Side-chain variants of a nanobody against a Rhizobium AraC-type domain

An arginine on a β-strand of the target offers a binder a positive charge, a long aliphatic stem and a backbone capable of hydrogen bonding. The target is an AraC-type arabinose-binding/dimerisation domain-containing protein from Rhizobium, and the binder is a 122-residue nanobody.

Target sequence: MFGPMREYLRIPIRVEVVRADEIISASGERWDSVPHWAVECYGHGQMVVAETGVTLFNGSEALRAQPGDFVVRDHKGAFSVYDQTAFDQSFMPAHSAEVYKLHAA

Starting nanobody: DVQLVESGGGLVQPGGSLRLSCAASGFTSSTDHLGWFRQAPGKEREFIGAIDVNSGRAKYAYSEKGRFTISRDNSKNTLYLQMNSLRPEDTAVYYCAAISSRPGSRRLQFYWGQGTLVTVSS

Structure prediction before any mutation:
Amino acid sequence: MFGPMREYLRIPIRVEVVRADEIISASGERWDSVPHWAVECYGHGQMVVAETGVTLFNGSEALRAQPGDFVVRDHKGAFSVYDQTAFDQSFMPAHSAEVYKLHAA
Amino acid sequence: DVQLVESGGGLVQPGGSLRLSCAASGFTSSTDHLGWFRQAPGKEREFIGAIDVNSGRAKYAYSEKGRFTISRDNSKNTLYLQMNSLRPEDTAVYYCAAISSRPGSRRLQFYWGQGTLVTVSS
Repeated sequence: MFGPMREYLRIPIRVEVVRADEIISASGERWDSVPHWAVECYGHGQMVVAETGVTLFNGSEALRAQPGDFVVRDHKGAFSVYDQTAFDQSFMPAHSAEVYKLHAA
Repeated sequence: DVQLVESGGGLVQPGGSLRLSCAASGFTSSTDHLGWFRQAPGKEREFIGAIDVNSGRAKYAYSEKGRFTISRDNSKNTLYLQMNSLRPEDTAVYYCAAISSRPGSRRLQFYWGQGTLVTVSS
């Protein structure tokens, strides 16, 4: 038995992701190509879509996702926006996390 | 200092029309959009639509498409909201907002007017 465990890994938490480009491309009549939660946000006035970007409203606050950015929805339904570099440093595909968990067990 | 004053609210019957005005002043170079929002009792503030200050293009929440029209009189710095086919569900306090970008941030800055009450009732 090694001494008290000093190093731990955080348990991964799944998030939902869509690129701003996909939302921009879907605007108009192609909404079936994006996650349902994005359609709901648009329909409830929480999202504005333009060729220059996507704006997400949260009461009296808002986030802007530019083309090339990722819109992330966490397990509590909160949104965040990442550029490509920040996204690659912060997230991995869920399938990769499943393989990692099996090896760690 | 950004200043926004809404006017034109009042009582209107279902199926009626109403035009709201927003006198806007004190913009900075960072102001990107002028928009309309509303807040019904017990609900969160809801986006209606906005005009891009530079292009003059208006965008609307999908649910409001076709009933509401936003326009701007550039000579008077006045934003308008034309509301048609009004329903009791449109009863709310309507707010004008200036929306500004912040350098290096994905978060936008909002400046709000005081609001004008619209009541749709028979």

Numbering runs sequentially along each chain and follows no antibody scheme. All structures are computed, so every effect on binding is a prediction rather than a measurement. Each variant is built on and compared with the best design so far, the incumbent. Initially this is the starting nanobody, which cannot be placed on the target with confidence.

The binder bearing p.Arg106Lys is predicted to outperform the incumbent and replaces it. A defined complex appears, in which Lys106 of CDR3 pairs its backbone with that of target Arg64, forms a salt bridge with target Asp69 and rests against target Val81. Since the charge is conserved, the slimmer side chain may simply fit better.

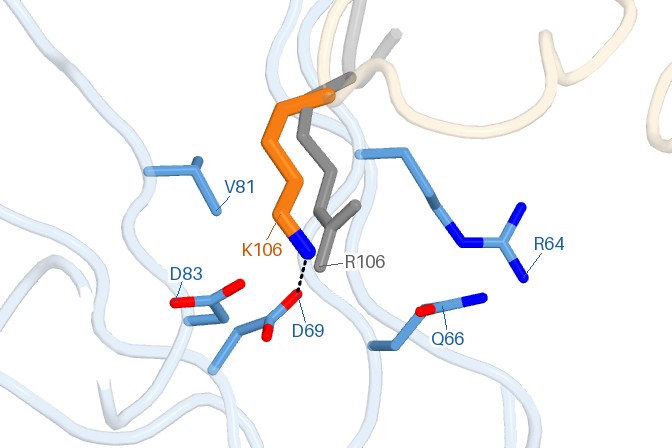
The p.Arg106Lys change near target Arg64, Asp69 and Val81, with the old side chain gray, the new one orange and target residues blue. Throughout, dashed lines are the polar contacts of just the one model drawn; the discussion ignores those that don't recur across predictions.

For p.Lys59Ile + p.Phe110Val, the modelled interface binds better, and both changes are kept. In CDR2, Ile59 lies against target Val48 as the lysine did, plausibly a better nonpolar match. In CDR3, Val110 only grazes target Ser60 and Ala62, whereas phenylalanine covered these along with Phe57 and Glu61. Elsewhere, binder Phe47 gains a backbone hydrogen bond to target Gly45, and binder Tyr62 meets target Tyr42. Neither change can be credited alone.

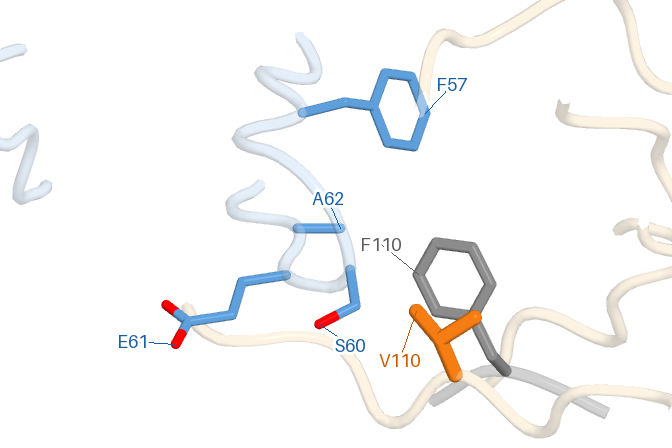
The p.Phe110Val change beside target Phe57, Ser60, Glu61 and Ala62.

Computationally, p.Asp32Tyr + p.Lys106Val + p.Arg107Ser binds far less favorably than the incumbent. No reliable complex emerges. The changes remove the salt bridges from binder Asp32 in CDR1, Lys106 and Arg107 to target Arg64, Asp69 and Glu61, respectively, and losing this charge pairing all at once may be too costly.

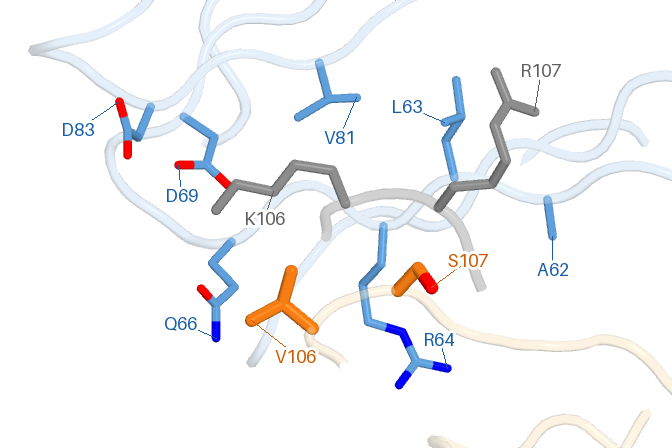
The p.Lys106Val + p.Arg107Ser changes laid onto the incumbent's pose, near target Leu63, Arg64 and Asp69.

In a phrase, the prediction for p.Asp32Tyr + p.Lys106Trp + p.Leu108Trp is much worse. In the incumbent, Leu108 of CDR3 pairs its backbone with target Ala62 and nestles against that residue and Arg64. The variant has no dependable placement, perhaps because bulky rings crowd this strand while the salt bridges of binder positions 32 and 106 disappear.

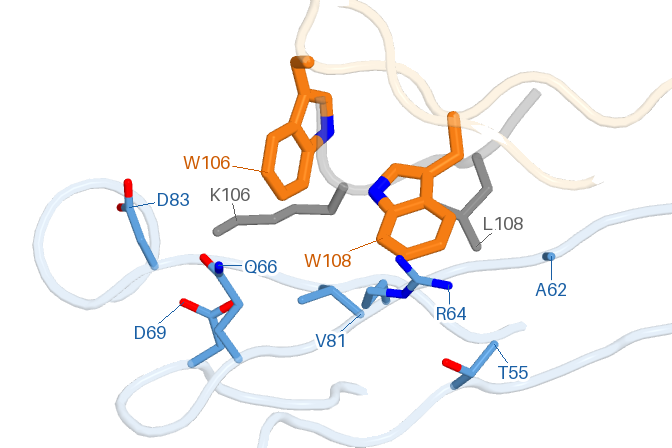
The p.Lys106Trp + p.Leu108Trp changes superimposed on the incumbent's pose, near target Ala62, Arg64 and Val81.

The complex with p.Lys106His is expected to hold about as tightly as the incumbent, which stays. His106 preserves the backbone pairing with target Arg64 and the contact with target Val81. It trades the salt bridge to target Asp69 for a hydrogen bond and adds another to the Arg64 backbone, while binder Ile59 leaves target Val48. Hydrogen bonding apparently can stand in for a full charge here.

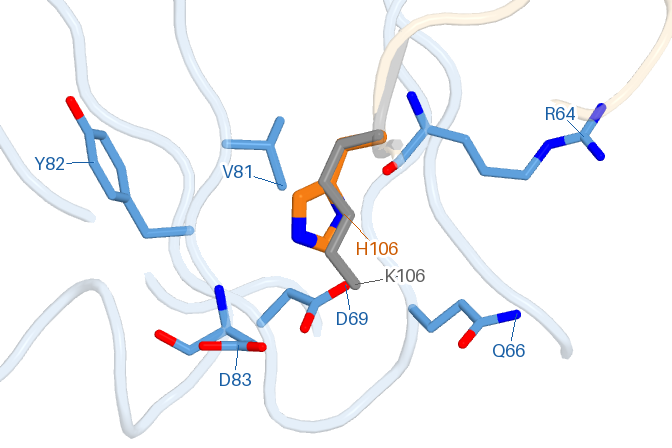
The p.Lys106His change among target Arg64, Asp69 and Val81.

With p.Lys106Leu + p.Arg107Trp, predicted affinity falls far below the incumbent's. The binder no longer settles convincingly on the target. Both CDR3 side chains become hydrophobic, which probably leaves target Asp69 and Glu61 without suitable partners.

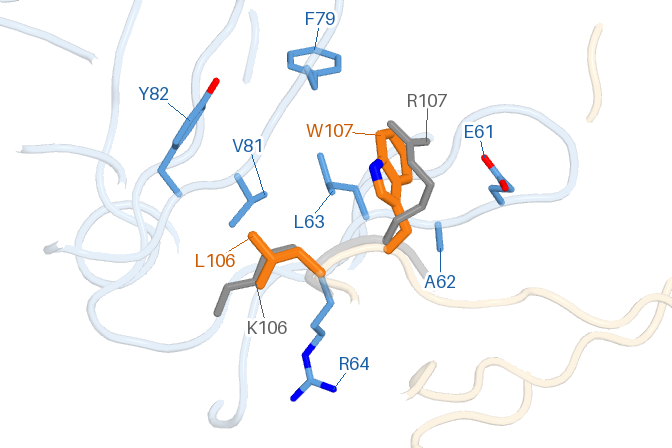
The p.Lys106Leu + p.Arg107Trp changes near target Glu61, Leu63, Arg64 and Val81.

The binder bearing p.Ile99Phe + p.Arg107His + p.Leu108Asp is predicted to underperform the incumbent by a wide margin. Its position on the target becomes uncertain. The original CDR3 residues lean on target Phe57, Leu63 and Ala62, respectively. A carboxylate in the leucine's nonpolar seat is a plausible liability, although the larger ring at 99 and the shorter residue at 107 may contribute.

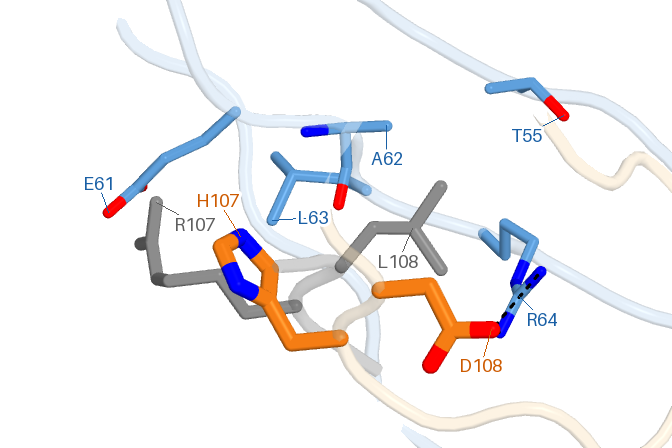
The p.Arg107His + p.Leu108Asp changes along target Glu61 to Arg64.

For p.Ile59Phe + p.Arg107Trp + p.Leu108Asp, computed binding is far worse. No trustworthy arrangement is found. Aspartate again replaces the leucine, tryptophan cannot form the salt bridge to target Glu61, and a larger residue replaces the isoleucine that touched target Val48. Their separate effects are unresolved.

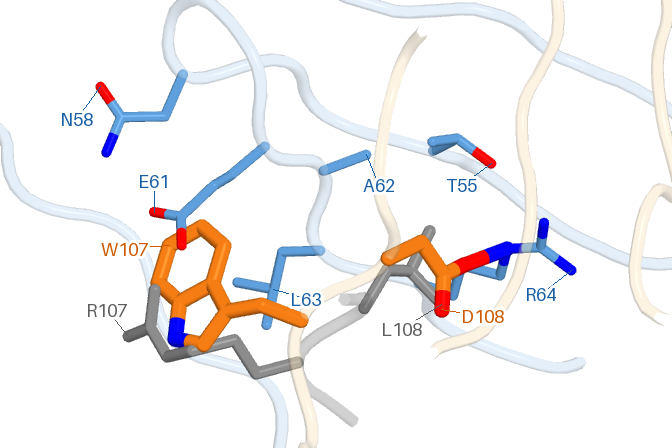
The p.Arg107Trp + p.Leu108Asp changes near target Thr55 and Glu61 to Arg64.

Computationally, p.Asp32Leu + p.Lys106His + p.Val110Phe compares favorably with the incumbent, and all three changes carry forward. Leu32 lies against target Arg64 in place of a salt bridge. His106 hydrogen-bonds to that arginine's backbone and touches target Val81, without the lysine's link to Asp69. The restored Phe110 covers target Ser60, Glu61 and Ala62, a surface valine scarcely reached. The binder also shifts: its His33 engages target Thr55, while its Phe47 and Tyr62 release target Gly45 and Tyr42. Fuller packing may outweigh the lost charge pairs, but no single change is shown to be responsible.

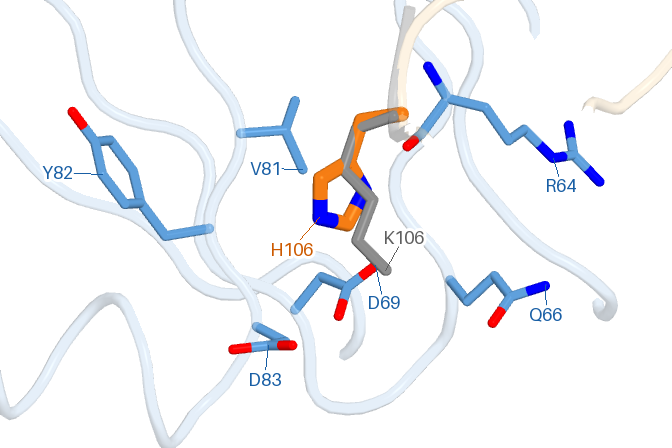
The p.Lys106His change beside target Arg64, Asp69 and Val81.

The forecast for p.His33Trp + p.Ala50Phe + p.His106Tyr is, in short, much worse. The complex loses its defined geometry. In the incumbent, His33 of CDR1 sits against target Val48, Thr55 and Phe57, Ala50 of CDR2 just brushes the same Phe57, and His106 adjoins target Arg64 and Val81. Enlarging all three probably overfills the interface.

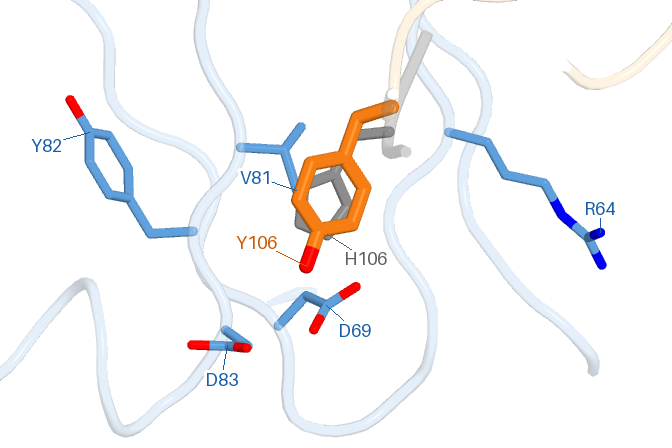
The p.His106Tyr change near target Arg64, Asp69 and Val81.

The complex with p.His33Ile is predicted to hold less tightly than the incumbent. Isoleucine maintains the packing against target Val48, Thr55 and Phe57 but cannot hydrogen-bond to Thr55. As the change is isolated, it suggests that this polar contact adds something beyond filling space.

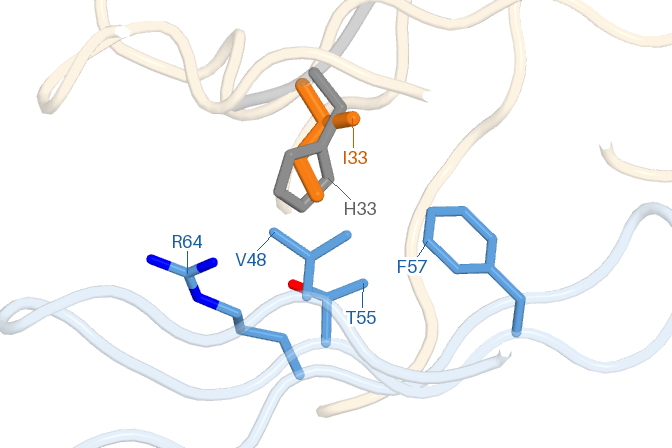
The p.His33Ile change facing target Val48, Thr55 and Phe57.

With p.Leu108Gly, computed affinity drops steeply relative to the incumbent. A credible binding position is lost. Glycine removes the side chain that lay against target Ala62 and Arg64, and its flexibility may also loosen the stretch of CDR3 that pairs with this strand.

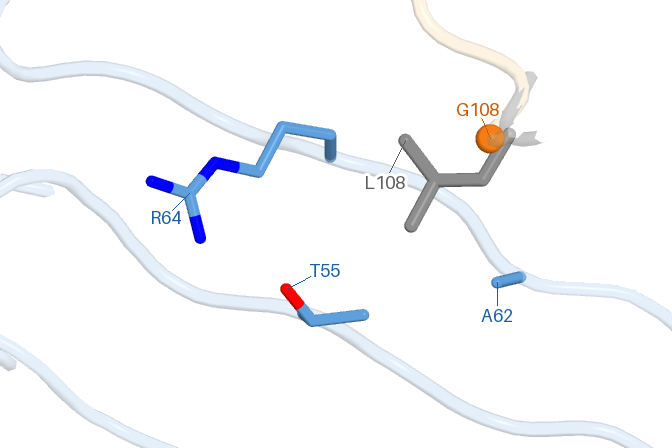
The p.Leu108Gly change beside target Thr55, Ala62 and Arg64.

The binder bearing p.His33Asn + p.Ile59Phe is expected to fall far short of the incumbent. Asn33 makes no lasting contact, and binder Leu32 parts from target Arg64. Phe59 still touches target Val48, and binder Tyr62 gains contacts with target Tyr42 and Gly43. Disengagement of CDR1 seems the likelier cause, though the changes are not separated.

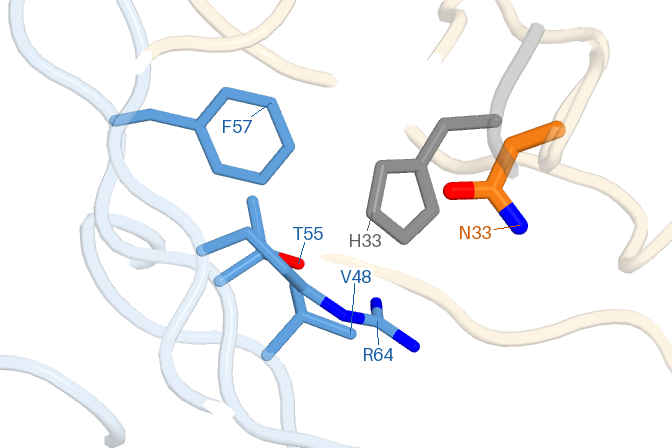
The p.His33Asn change near target Val48, Thr55 and Phe57.

For p.Ile59Thr + p.Leu108Gly, the modelled interface binds much worse. Thr59 still meets target Val48, and Gly108 retains the backbone hydrogen bond to target Ala62, but the leucine's packing is gone. Together with p.Leu108Gly alone, this implies that backbone pairing is insufficient at that position.

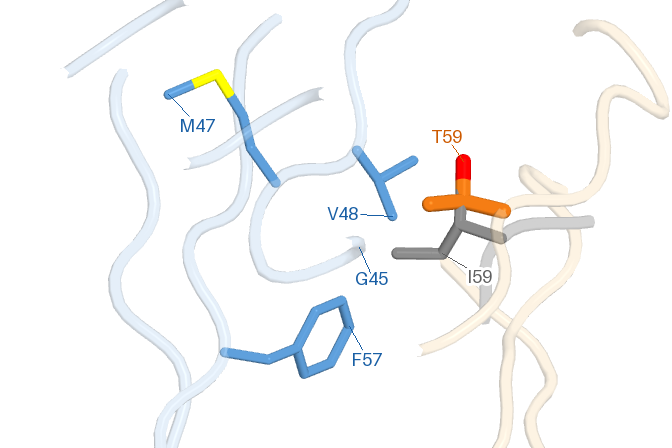
The p.Ile59Thr change near target Met47, Val48 and Phe57.

Computationally, p.His33Tyr + p.Ser100Thr binds less favorably than the incumbent. Tyr33 hydrogen-bonds to target Thr55 and Arg64 and still rests on Thr55, but gives up Val48 and Phe57. Position 100 in CDR3 has no persistent contact in either form. Added hydrogen bonding therefore seems a poor exchange for the histidine's nonpolar contacts, although an indirect effect of Thr100 is possible.

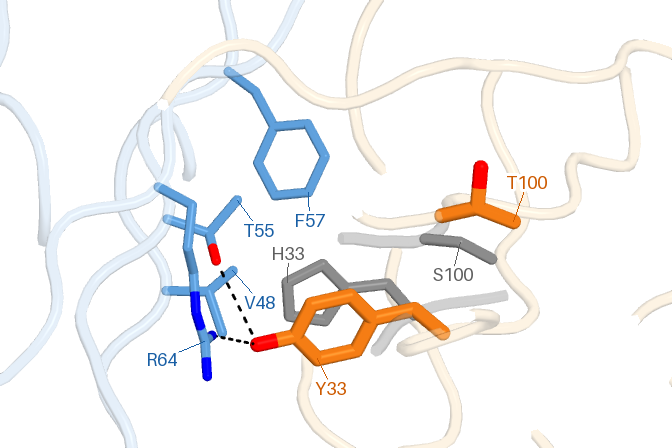
The p.His33Tyr + p.Ser100Thr changes with target Val48, Thr55, Phe57 and Arg64.

Put briefly, p.Asp52Gly + p.Arg107Tyr + p.Phe110Pro is predicted to be far worse. Gly52 in CDR2 loses the aspartate's contact with target Val48, while Tyr107 preserves packing against target Leu63. Pro110 only skims target Ser60 and abandons Glu61 and Ala62. Reduced contact and altered loop geometry could both contribute.

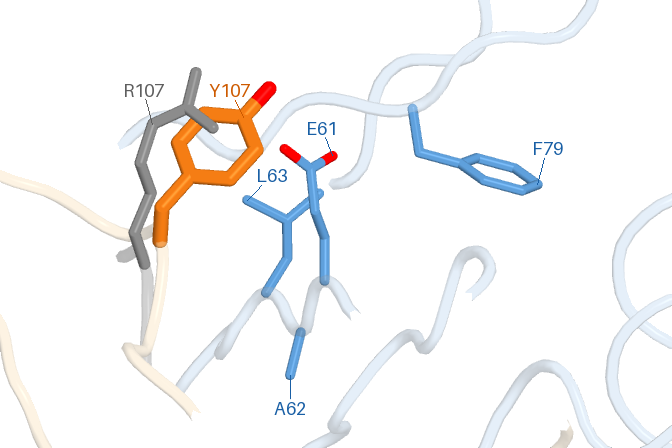
The p.Arg107Tyr change near target Glu61, Leu63 and Phe79.

The best design overall is the starting nanobody with p.Asp32Leu + p.Lys59Ile + p.Arg106His, position 110 having returned to phenylalanine. Its predicted binding is far better than that of the start, and its interface is modelled with moderate confidence.

Final nanobody: DVQLVESGGGLVQPGGSLRLSCAASGFTSSTLHLGWFRQAPGKEREFIGAIDVNSGRAIYAYSEKGRFTISRDNSKNTLYLQMNSLRPEDTAVYYCAAISSRPGSHRLQFYWGQGTLVTVSS

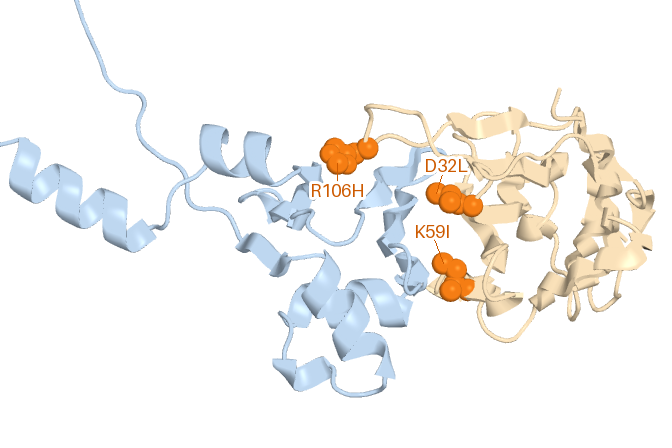
The final complex, with the target pale blue, the binder pale orange and side chains that differ from the start as orange spheres.

The predictions favor a binder whose CDR3 pairs its backbone, at positions 106 and 108, with target Arg64 and Ala62. Position 108 appears to need a nonpolar side chain such as leucine. Position 106 suits lysine or histidine, which combine polar bonding with packing against target Val81, better than arginine. Binder Arg107 and Phe110 extend the contact over target Leu63 and Ser60 to Ala62, and binder Leu32 flanks target Arg64.

At the adjoining target patch of Val48, Thr55 and Phe57, the models prefer histidine at binder position 33, where it both covers the patch and hydrogen-bonds to Thr55. Binder Asp52 and Ile59 add packing on Val48, and binder Phe47 and Ile99 on Phe57. From the framework, Phe37 and Trp112 meet target Ser60, and Tyr62 pairs with target His44. The clearest things to avoid are glycine at 108 and a residue at 33 that offers only part of histidine's packing and bonding. Aspartate at 108, several bulky aromatics introduced together, and simultaneous loss of the basic residues at 106 and 107 are also disfavored, although that evidence comes only from combined changes.